# Editing a minibinder against a Cro/Cl family regulator

The target, a Cro/Cl family transcriptional regulator from Pseudomonadota: MTEGQAPVLRHLAANLKRLRQRAGLSQEQLSRLSGVSRRMLVGMEAGDSNVSLSTLDKVAAALGVLLPDLITDRSENPPRPVLAWTGRHRGSEAHLLQSVPASQLAELWEWVLMPGESYTSAADPAGWYEMVLVIEGELEITFADRVERLGPGQTLSYRSDRPFDYRPAADARVRFIRNVVI

The starting 70-residue minibinder: MKEVERLKYVNKDGDQVNGTIFYDEETGTYALNAAYMKKGSHRAKVYYISKVADKSVLEDLTELFAKQYL

A model of the two together, with the target as the first chain:
Amino acid sequence: MTEGQAPVLRHLAANLKRLRQRAGLSQEQLSRLSGVSRRMLVGMEAGDSNVSLSTLDKVAAALGVLLPDLITDRSENPPRPVLAWTGRHRGSEAHLLQSVPASQLAELWEWVLMPGESYTSAADPAGWYEMVLVIEGELEITFADRVERLGPGQTLSYRSDRPFDYRPAADARVRFIRNVVI
Amino acid sequence: MKEVERLKYVNKDGDQVNGTIFYDEETGTYALNAAYMKKGSHRAKVYYISKVADKSVLEDLTELFAKQYL
């Protein structure tokens, strides 16, 4: 990163402290694992943002995280909706609309799939659920043992701990809300 | 804020990083949402960077995030 990177490091101190404490490491222990001097780590956690990319990479690796985890702004909500995925057909998009704490997490998503697009979901861990509400068009959800078809205003809840796919049921786009609960 | 740019990186497995850059007219600065979504996943990892004067820094950062994930 260039000389202009200092503004992107404003959250480094808080993130580093949080991630180090989650890992159960003292600053001394992290120094040994990362090869970064203890003095440097103390300074980083005290807000000293004069830090090289190489130092950040070493610290991230020692913590088992990636560099984005060290610099993200956790103090503000990102602008919503958050575009997270686009498909092969223009207009196929998935947006994260809302996220709140629950036992672990609850999320609300909006999905748009244009004709010809599909999304194959991998199995989630046991005990996870999803719910959908179709806003526009027709949604086809294919499980190994059945196919569900939903029109506007219709909903479905299901365990997400098995593979399934989403696709428009007709030659028109489908827009649906998906809730993930864990 | 107003969206001013979209960036997309995809690896051969279909995993994606989508970067959306916003301009904040009140502060005259830019912000970035960067979202990583593994193919077939139900969730994305989202990273937010704000109050950056130079948009190209956020473009470079999005590419760096993609190199980390993809």

The binder's four strands and helix covered a broad site. Its first three strands met the target's Pro79 to Thr86 stretch, and the following loop reached a pocket with aromatic walls and the acidic Asp124 and Glu130. Its fourth strand and helix lay against the target's helical region, around Pro68 and Ile71.

All structures and outcomes here are computational predictions, untested by experiment. Each trial edited the incumbent, the best design so far.

## Trial 1: Met37Ile and Ser50Ala

Met37Ile with Ser50Ala left predicted affinity about the same, so the starting design stayed. On strand 3, methionine had touched target Ala84, Trp109 and Trp111, whereas the shorter isoleucine met Trp85. Ala50 lacked the hydroxyl that had bonded to target Asp73.

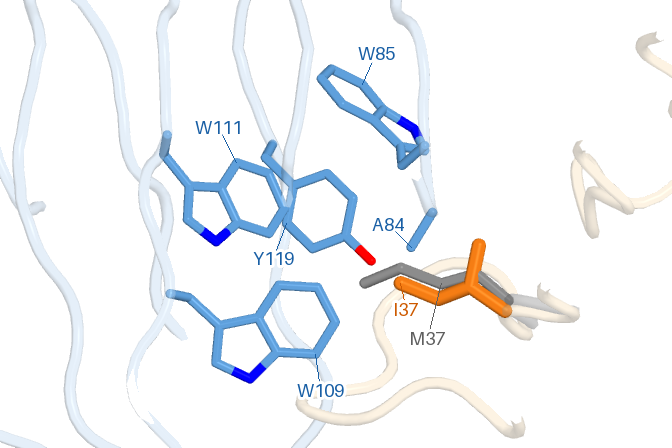
Met37Ile near Trp85, Trp109 and Trp111, with the old side chain gray, the new one orange and target residues blue. These views use one predicted model apiece and draw its polar contacts as dashes; the text counts only contacts that most of the models share.

## Trial 2: Asn18Ile and Ile49Leu

The predicted effect of Asn18Ile and Ile49Leu was neutral, and neither was kept. On strand 2, Ile18 traded a hydrogen bond to target Ala84's backbone for nonpolar contact along Leu83 to Trp85. Leu49 held target Val8 but lost Ile71 and Thr72, so gains and losses may have cancelled.

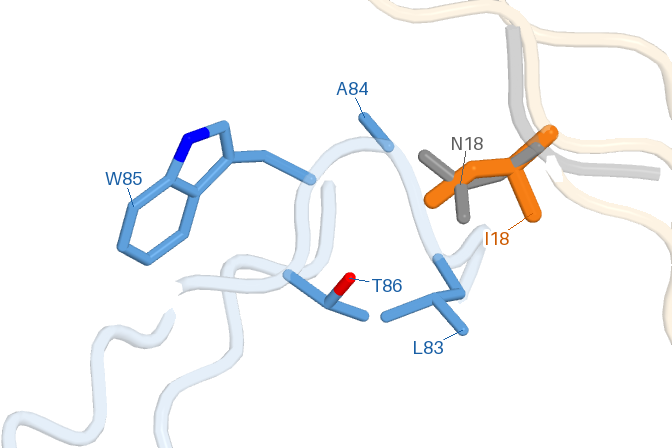
Asn18Ile beside target Leu83 through Thr86.

## Trial 3: Gln16Ala and Ser50Gly

Gln16Ala plus Ser50Gly roughly matched the incumbent in silico without replacing it. Ala16 let go of target Trp85 and Thr86, while Gly50 lost the bond to target Asp73 but retained its backbone bond to Arg10. Neither original side chain seemed essential.

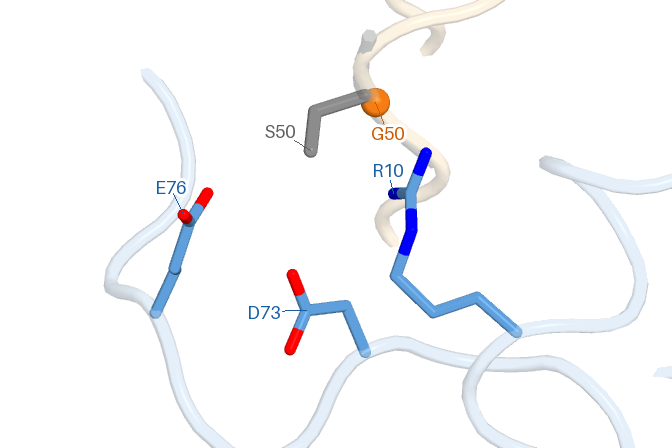
Ser50Gly near target Arg10, Asp73 and Glu76.

## Trial 4: Lys8Ser and Phe65Lys

Lys8Ser and Phe65Lys lowered predicted affinity and were dropped. Lys8 had hydrogen-bonded to target Thr86, and the helix's Phe65 had covered target Pro68 and Ile71. A charge would plausibly suit that greasy patch poorly, but the variant could not be placed reliably, leaving its contacts unknown.

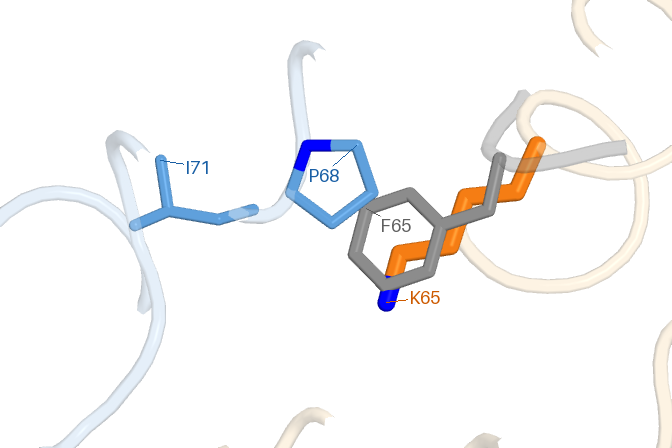
Phe65Lys with target Pro68 and Ile71.

## Trial 5: His42Arg and Phe65Tyr

With His42Arg and Phe65Tyr, the design outperformed the start in silico and became the incumbent. The loop's histidine had hydrogen-bonded to target Asp124 and Glu130. Arginine formed salt bridges with both and reached Trp111 and Tyr166, which probably outweighed repulsion from nearby target Arg178. Tyr65 remained on target Pro68.

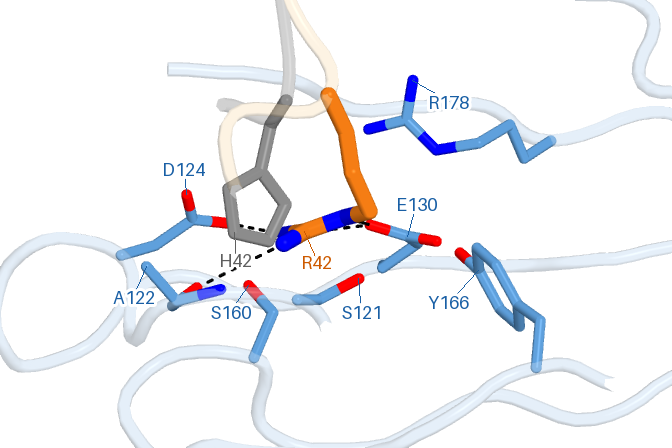
His42Arg among target Asp124, Glu130, Tyr166 and Arg178.

## Trial 6: Ile49Lys and Gln68Leu

Ile49Lys with Gln68Leu was expected to give a weaker binder and was discarded. Ile49 had rested against target Val8 and His11; lysine instead put a positive charge near Arg10, a likely repulsion. Neighbouring binder Tyr48 lost its backbone bonds to the target. Leu68 still touched target Leu67 but could not hydrogen-bond to its backbone as glutamine had.

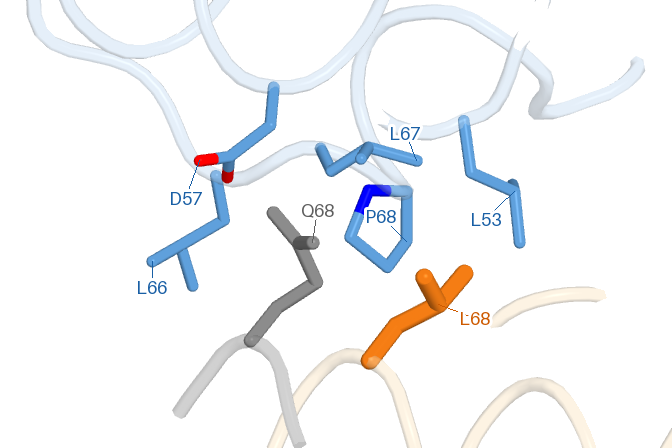
Gln68Leu near target Leu66, Leu67 and Pro68.

## Trial 7: Arg6Trp and Gln16Tyr

Arg6Trp and Gln16Tyr had a negative predicted effect, and the incumbent stood. On strand 1, tryptophan added contact with target Thr86 but gave up the salt bridge to Glu93. Tyr16 preserved glutamine's contacts, so the cost may have come from position 6 or from binder Lys8 losing its bond to the target backbone.

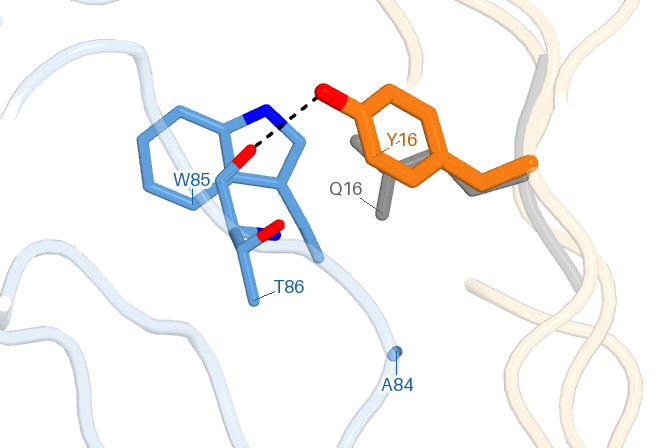
Gln16Tyr beside target Ala84, Trp85 and Thr86.

## Trial 8: Gln68Glu and Tyr69Phe

Predicted affinity hardly moved with Gln68Glu and Tyr69Phe, which were not retained. At the helix's end, Glu68 lost the bond to target Leu67's backbone and sat near the similarly charged Asp57. Phe69 touched target Pro68 as well as Leu66, perhaps compensating.

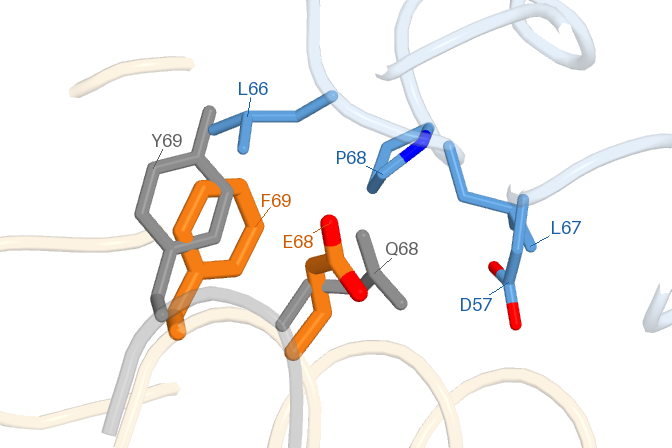
Gln68Glu and Tyr69Phe near target Asp57 and Leu66 through Pro68.

## Trial 9: Met1Gln and Asn33Glu

Met1Gln and Asn33Glu made little computed difference, leaving the incumbent in place. On strand 3, Glu33 exchanged a hydrogen bond to target Pro79's backbone for a salt bridge with Arg80, which binder Gln1 also touched. Water competes for charged groups, which may explain why the exchange brought no benefit.

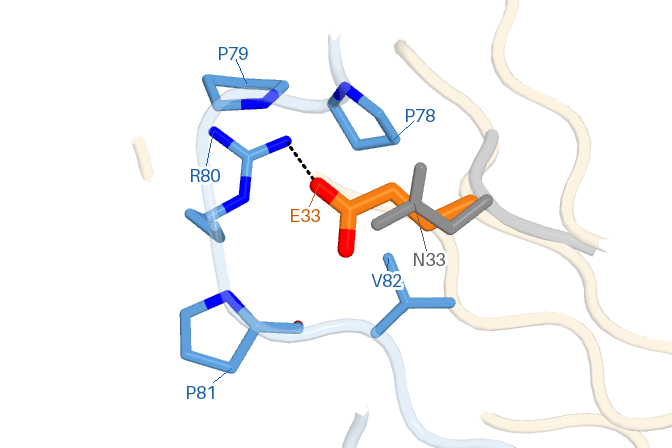
Asn33Glu along target Pro78 through Val82.

## Trial 10: Phe22Tyr and Lys39Tyr

Predicted affinity was higher with Phe22Tyr and Lys39Tyr, and both were carried forward. The loop's lysine had only grazed target Tyr119. Tyr39 settled against Tyr119 and Thr120 and hydrogen-bonded to the latter's backbone. Position 22 stayed on target Pro79, making the loop the likelier, though unproven, source of the gain.

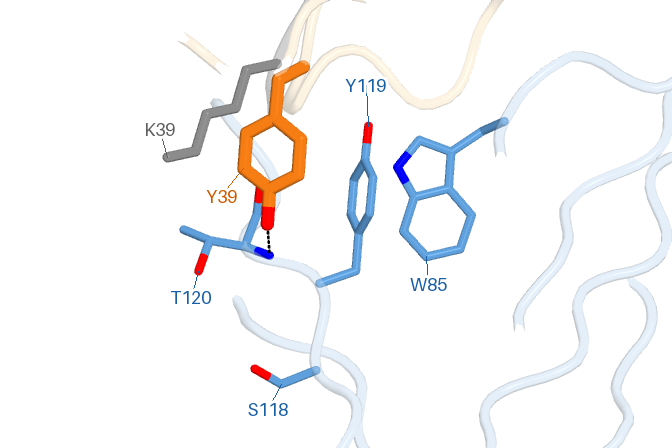
Lys39Tyr beside target Tyr119 and Thr120.

## Trial 11: Tyr39Phe and Tyr47Glu

The Tyr39Phe and Tyr47Glu variant underperformed in silico and was set aside. Lacking a hydroxyl, Phe39 lost the bond to target Thr120. Glu47 gained a salt bridge with target Arg74 but left Asp69 and Thr72, and binder Tyr48 lost its backbone bonds to the target. Either edit could have been responsible.

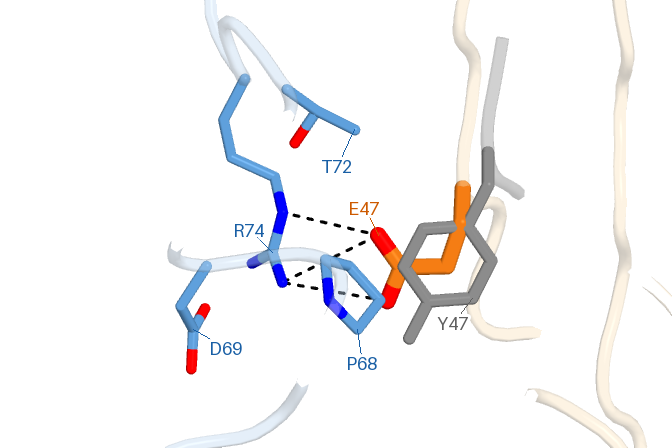
Tyr47Glu near target Pro68, Asp69, Thr72 and Arg74.

## Trial 12: Arg6Ser and Arg42Tyr

Arg6Ser with Arg42Tyr gave far lower predicted affinity, so both arginines stayed. Tyr42 shifted toward target Trp128, Val180 and Ile182, forfeiting the salt bridges to Asp124 and Glu130. Leaving those acids without a positive partner from the binder was probably costly, although Ser6 also lost target Leu83 and Glu93.

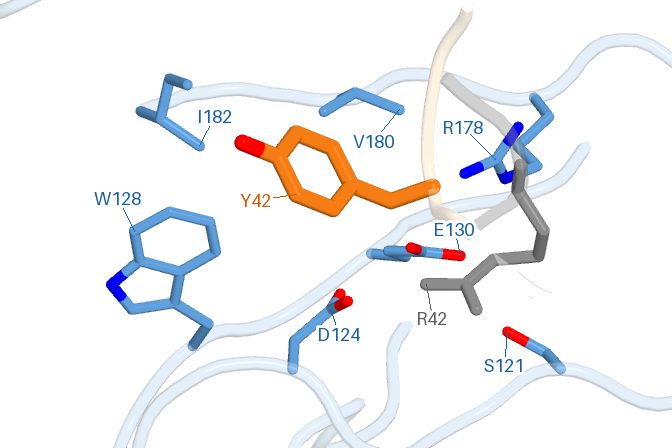
Arg42Tyr among target Asp124, Trp128, Glu130, Val180 and Ile182.

## Trial 13: Met1Leu and Ala35Arg

The predicted effect of Met1Leu and Ala35Arg was strongly negative, and neither was adopted. Leu1 touched target Pro79 as methionine had. On strand 3, Ala35 had sat against target Ala84, whereas arginine reached Val82 and Leu83. Binder Arg6, Lys8 and Asn18 all lost interactions, suggesting that the bulk disturbed the sheet's fit.

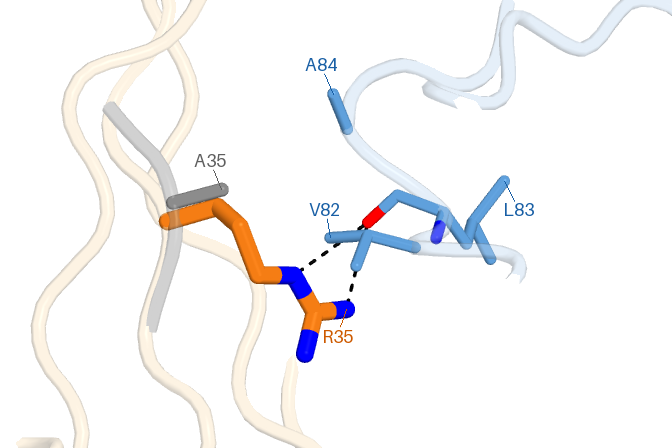
Ala35Arg beside target Val82, Leu83 and Ala84.

## Trial 14: Gln16Glu and Arg42Lys

Gln16Glu and Arg42Lys underperformed in silico, and the incumbent remained. Glu16 kept glutamine's contacts. Lys42 preserved the pocket's salt bridges but hydrogen-bonded to target Ser121 instead of Ala122's backbone. Arginine's broad tip may therefore matter beyond its charge, though the new acid at position 16 could also have contributed.

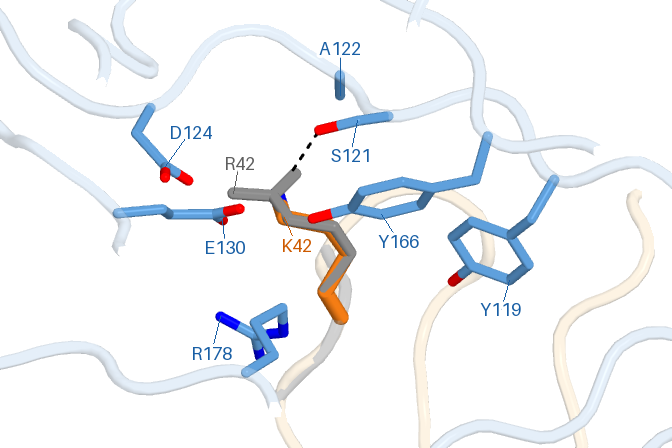
Arg42Lys near target Ser121, Ala122, Asp124 and Glu130.

## Trial 15: Arg43Leu and Ala53Asp

A weaker binder was expected from Arg43Leu and Ala53Asp, so both were dropped. Leu43 stayed against target Trp128 but lost the salt bridge to Glu107, and binder Arg42 slipped off target Trp111. Position 53 had no consistent target contact before or after, pointing tentatively to the pocket loop.

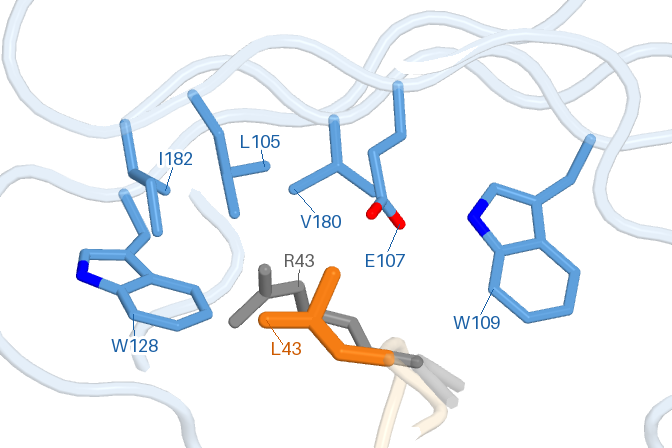
Arg43Leu near target Glu107, Trp109 and Trp128.

## Trial 16: Asn18His and Tyr69Leu

Asn18His and Tyr69Leu had a positive predicted effect, producing a new incumbent. Histidine gave up the bond to target Ala84's backbone but lay along Leu83 through Thr86, while position 69 moved from target Leu66 to Pro68. A closer surface fit may explain the gain, which came despite binder Arg6 and Arg43 losing their salt bridges.

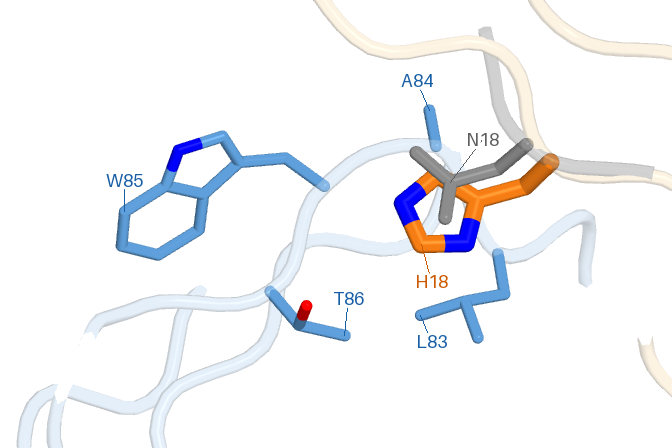
Asn18His along target Leu83 through Thr86.

## Trial 17: Ala35Glu and Gln68Glu

Predicted affinity was far lower with Ala35Glu and Gln68Glu, and the incumbent held. Glu35 brought a larger, charged group against nonpolar target Val82 and Ala84, while Glu68 again approached target Asp57. Because Gln68Glu had been tolerated alongside Tyr69Phe, position 35 was the likelier cause.

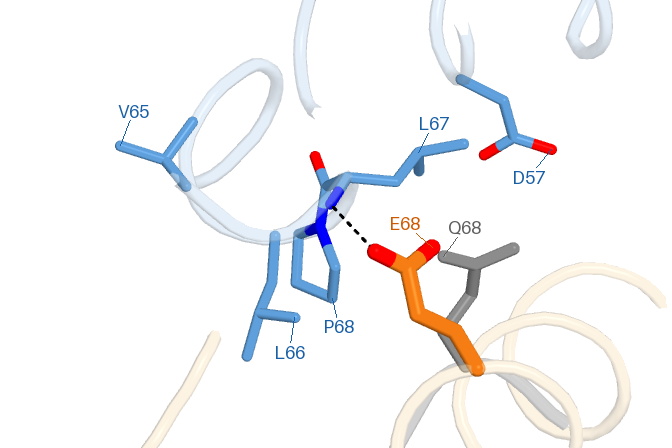
Gln68Glu near target Asp57 and Leu67.

## Trial 18: Tyr22Trp and Asn33Asp

Tyr22Trp with Asn33Asp performed about level with the incumbent in silico and was not kept. The larger ring still met target Pro79. Asp33, unable to donate asparagine's hydrogen bond to that proline's backbone, touched target Pro78 and Val82, apparently an even trade.

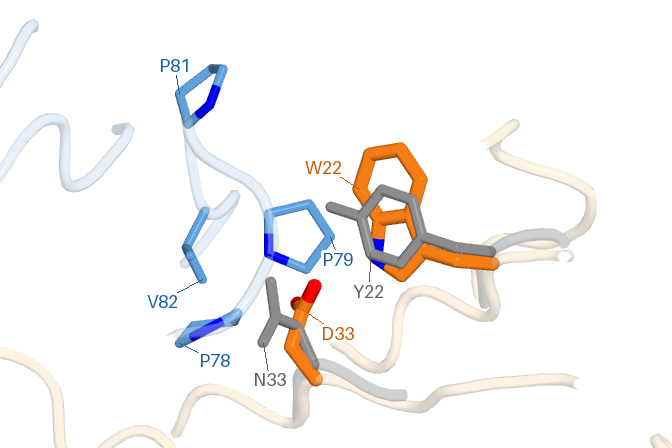
Asn33Asp and Tyr22Trp near target Pro78, Pro79 and Val82.

## The final design

The best design came from trial 16 and far outperformed the start in silico, with a confidently predicted interface. It carried Asn18His, Phe22Tyr, Lys39Tyr, His42Arg, Phe65Tyr and Tyr69Leu.

Its sequence: MKEVERLKYVNKDGDQVHGTIYYDEETGTYALNAAYMKYGSRRAKVYYISKVADKSVLEDLTELYAKQLL

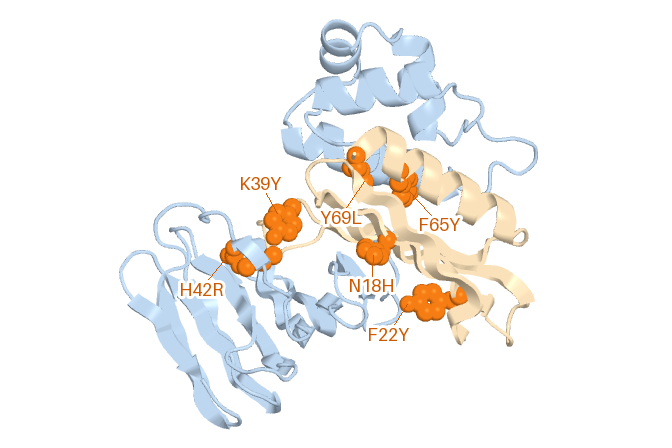
The final complex, with the target pale blue, the binder pale orange and side chains that differ from the start as orange spheres.

## What this target wants

Because edits came in pairs, preferences at single positions are inferences. In the binder's loop, the predictions favor arginine at 42, bridging target Asp124 and Glu130, and tyrosine at 39, offering a ring to target Tyr119 and a hydroxyl to Thr120's backbone.

Across the binder's sheet, they favor a small residue at 35, histidine at 18 along target Leu83 to Thr86, and an aromatic ring at 22 over target Pro79. Facing the target's helical region, they favor tyrosine at 47, intact backbone bonds from 48, and largely nonpolar side chains at 49, 65 and 69. Binder positions 33 and 50 appeared more forgiving.

The predictions argue against bulky charged residues at 35, lysine at 49 or 65, glutamate at 47, and replacing the arginines at 6, 42 or 43.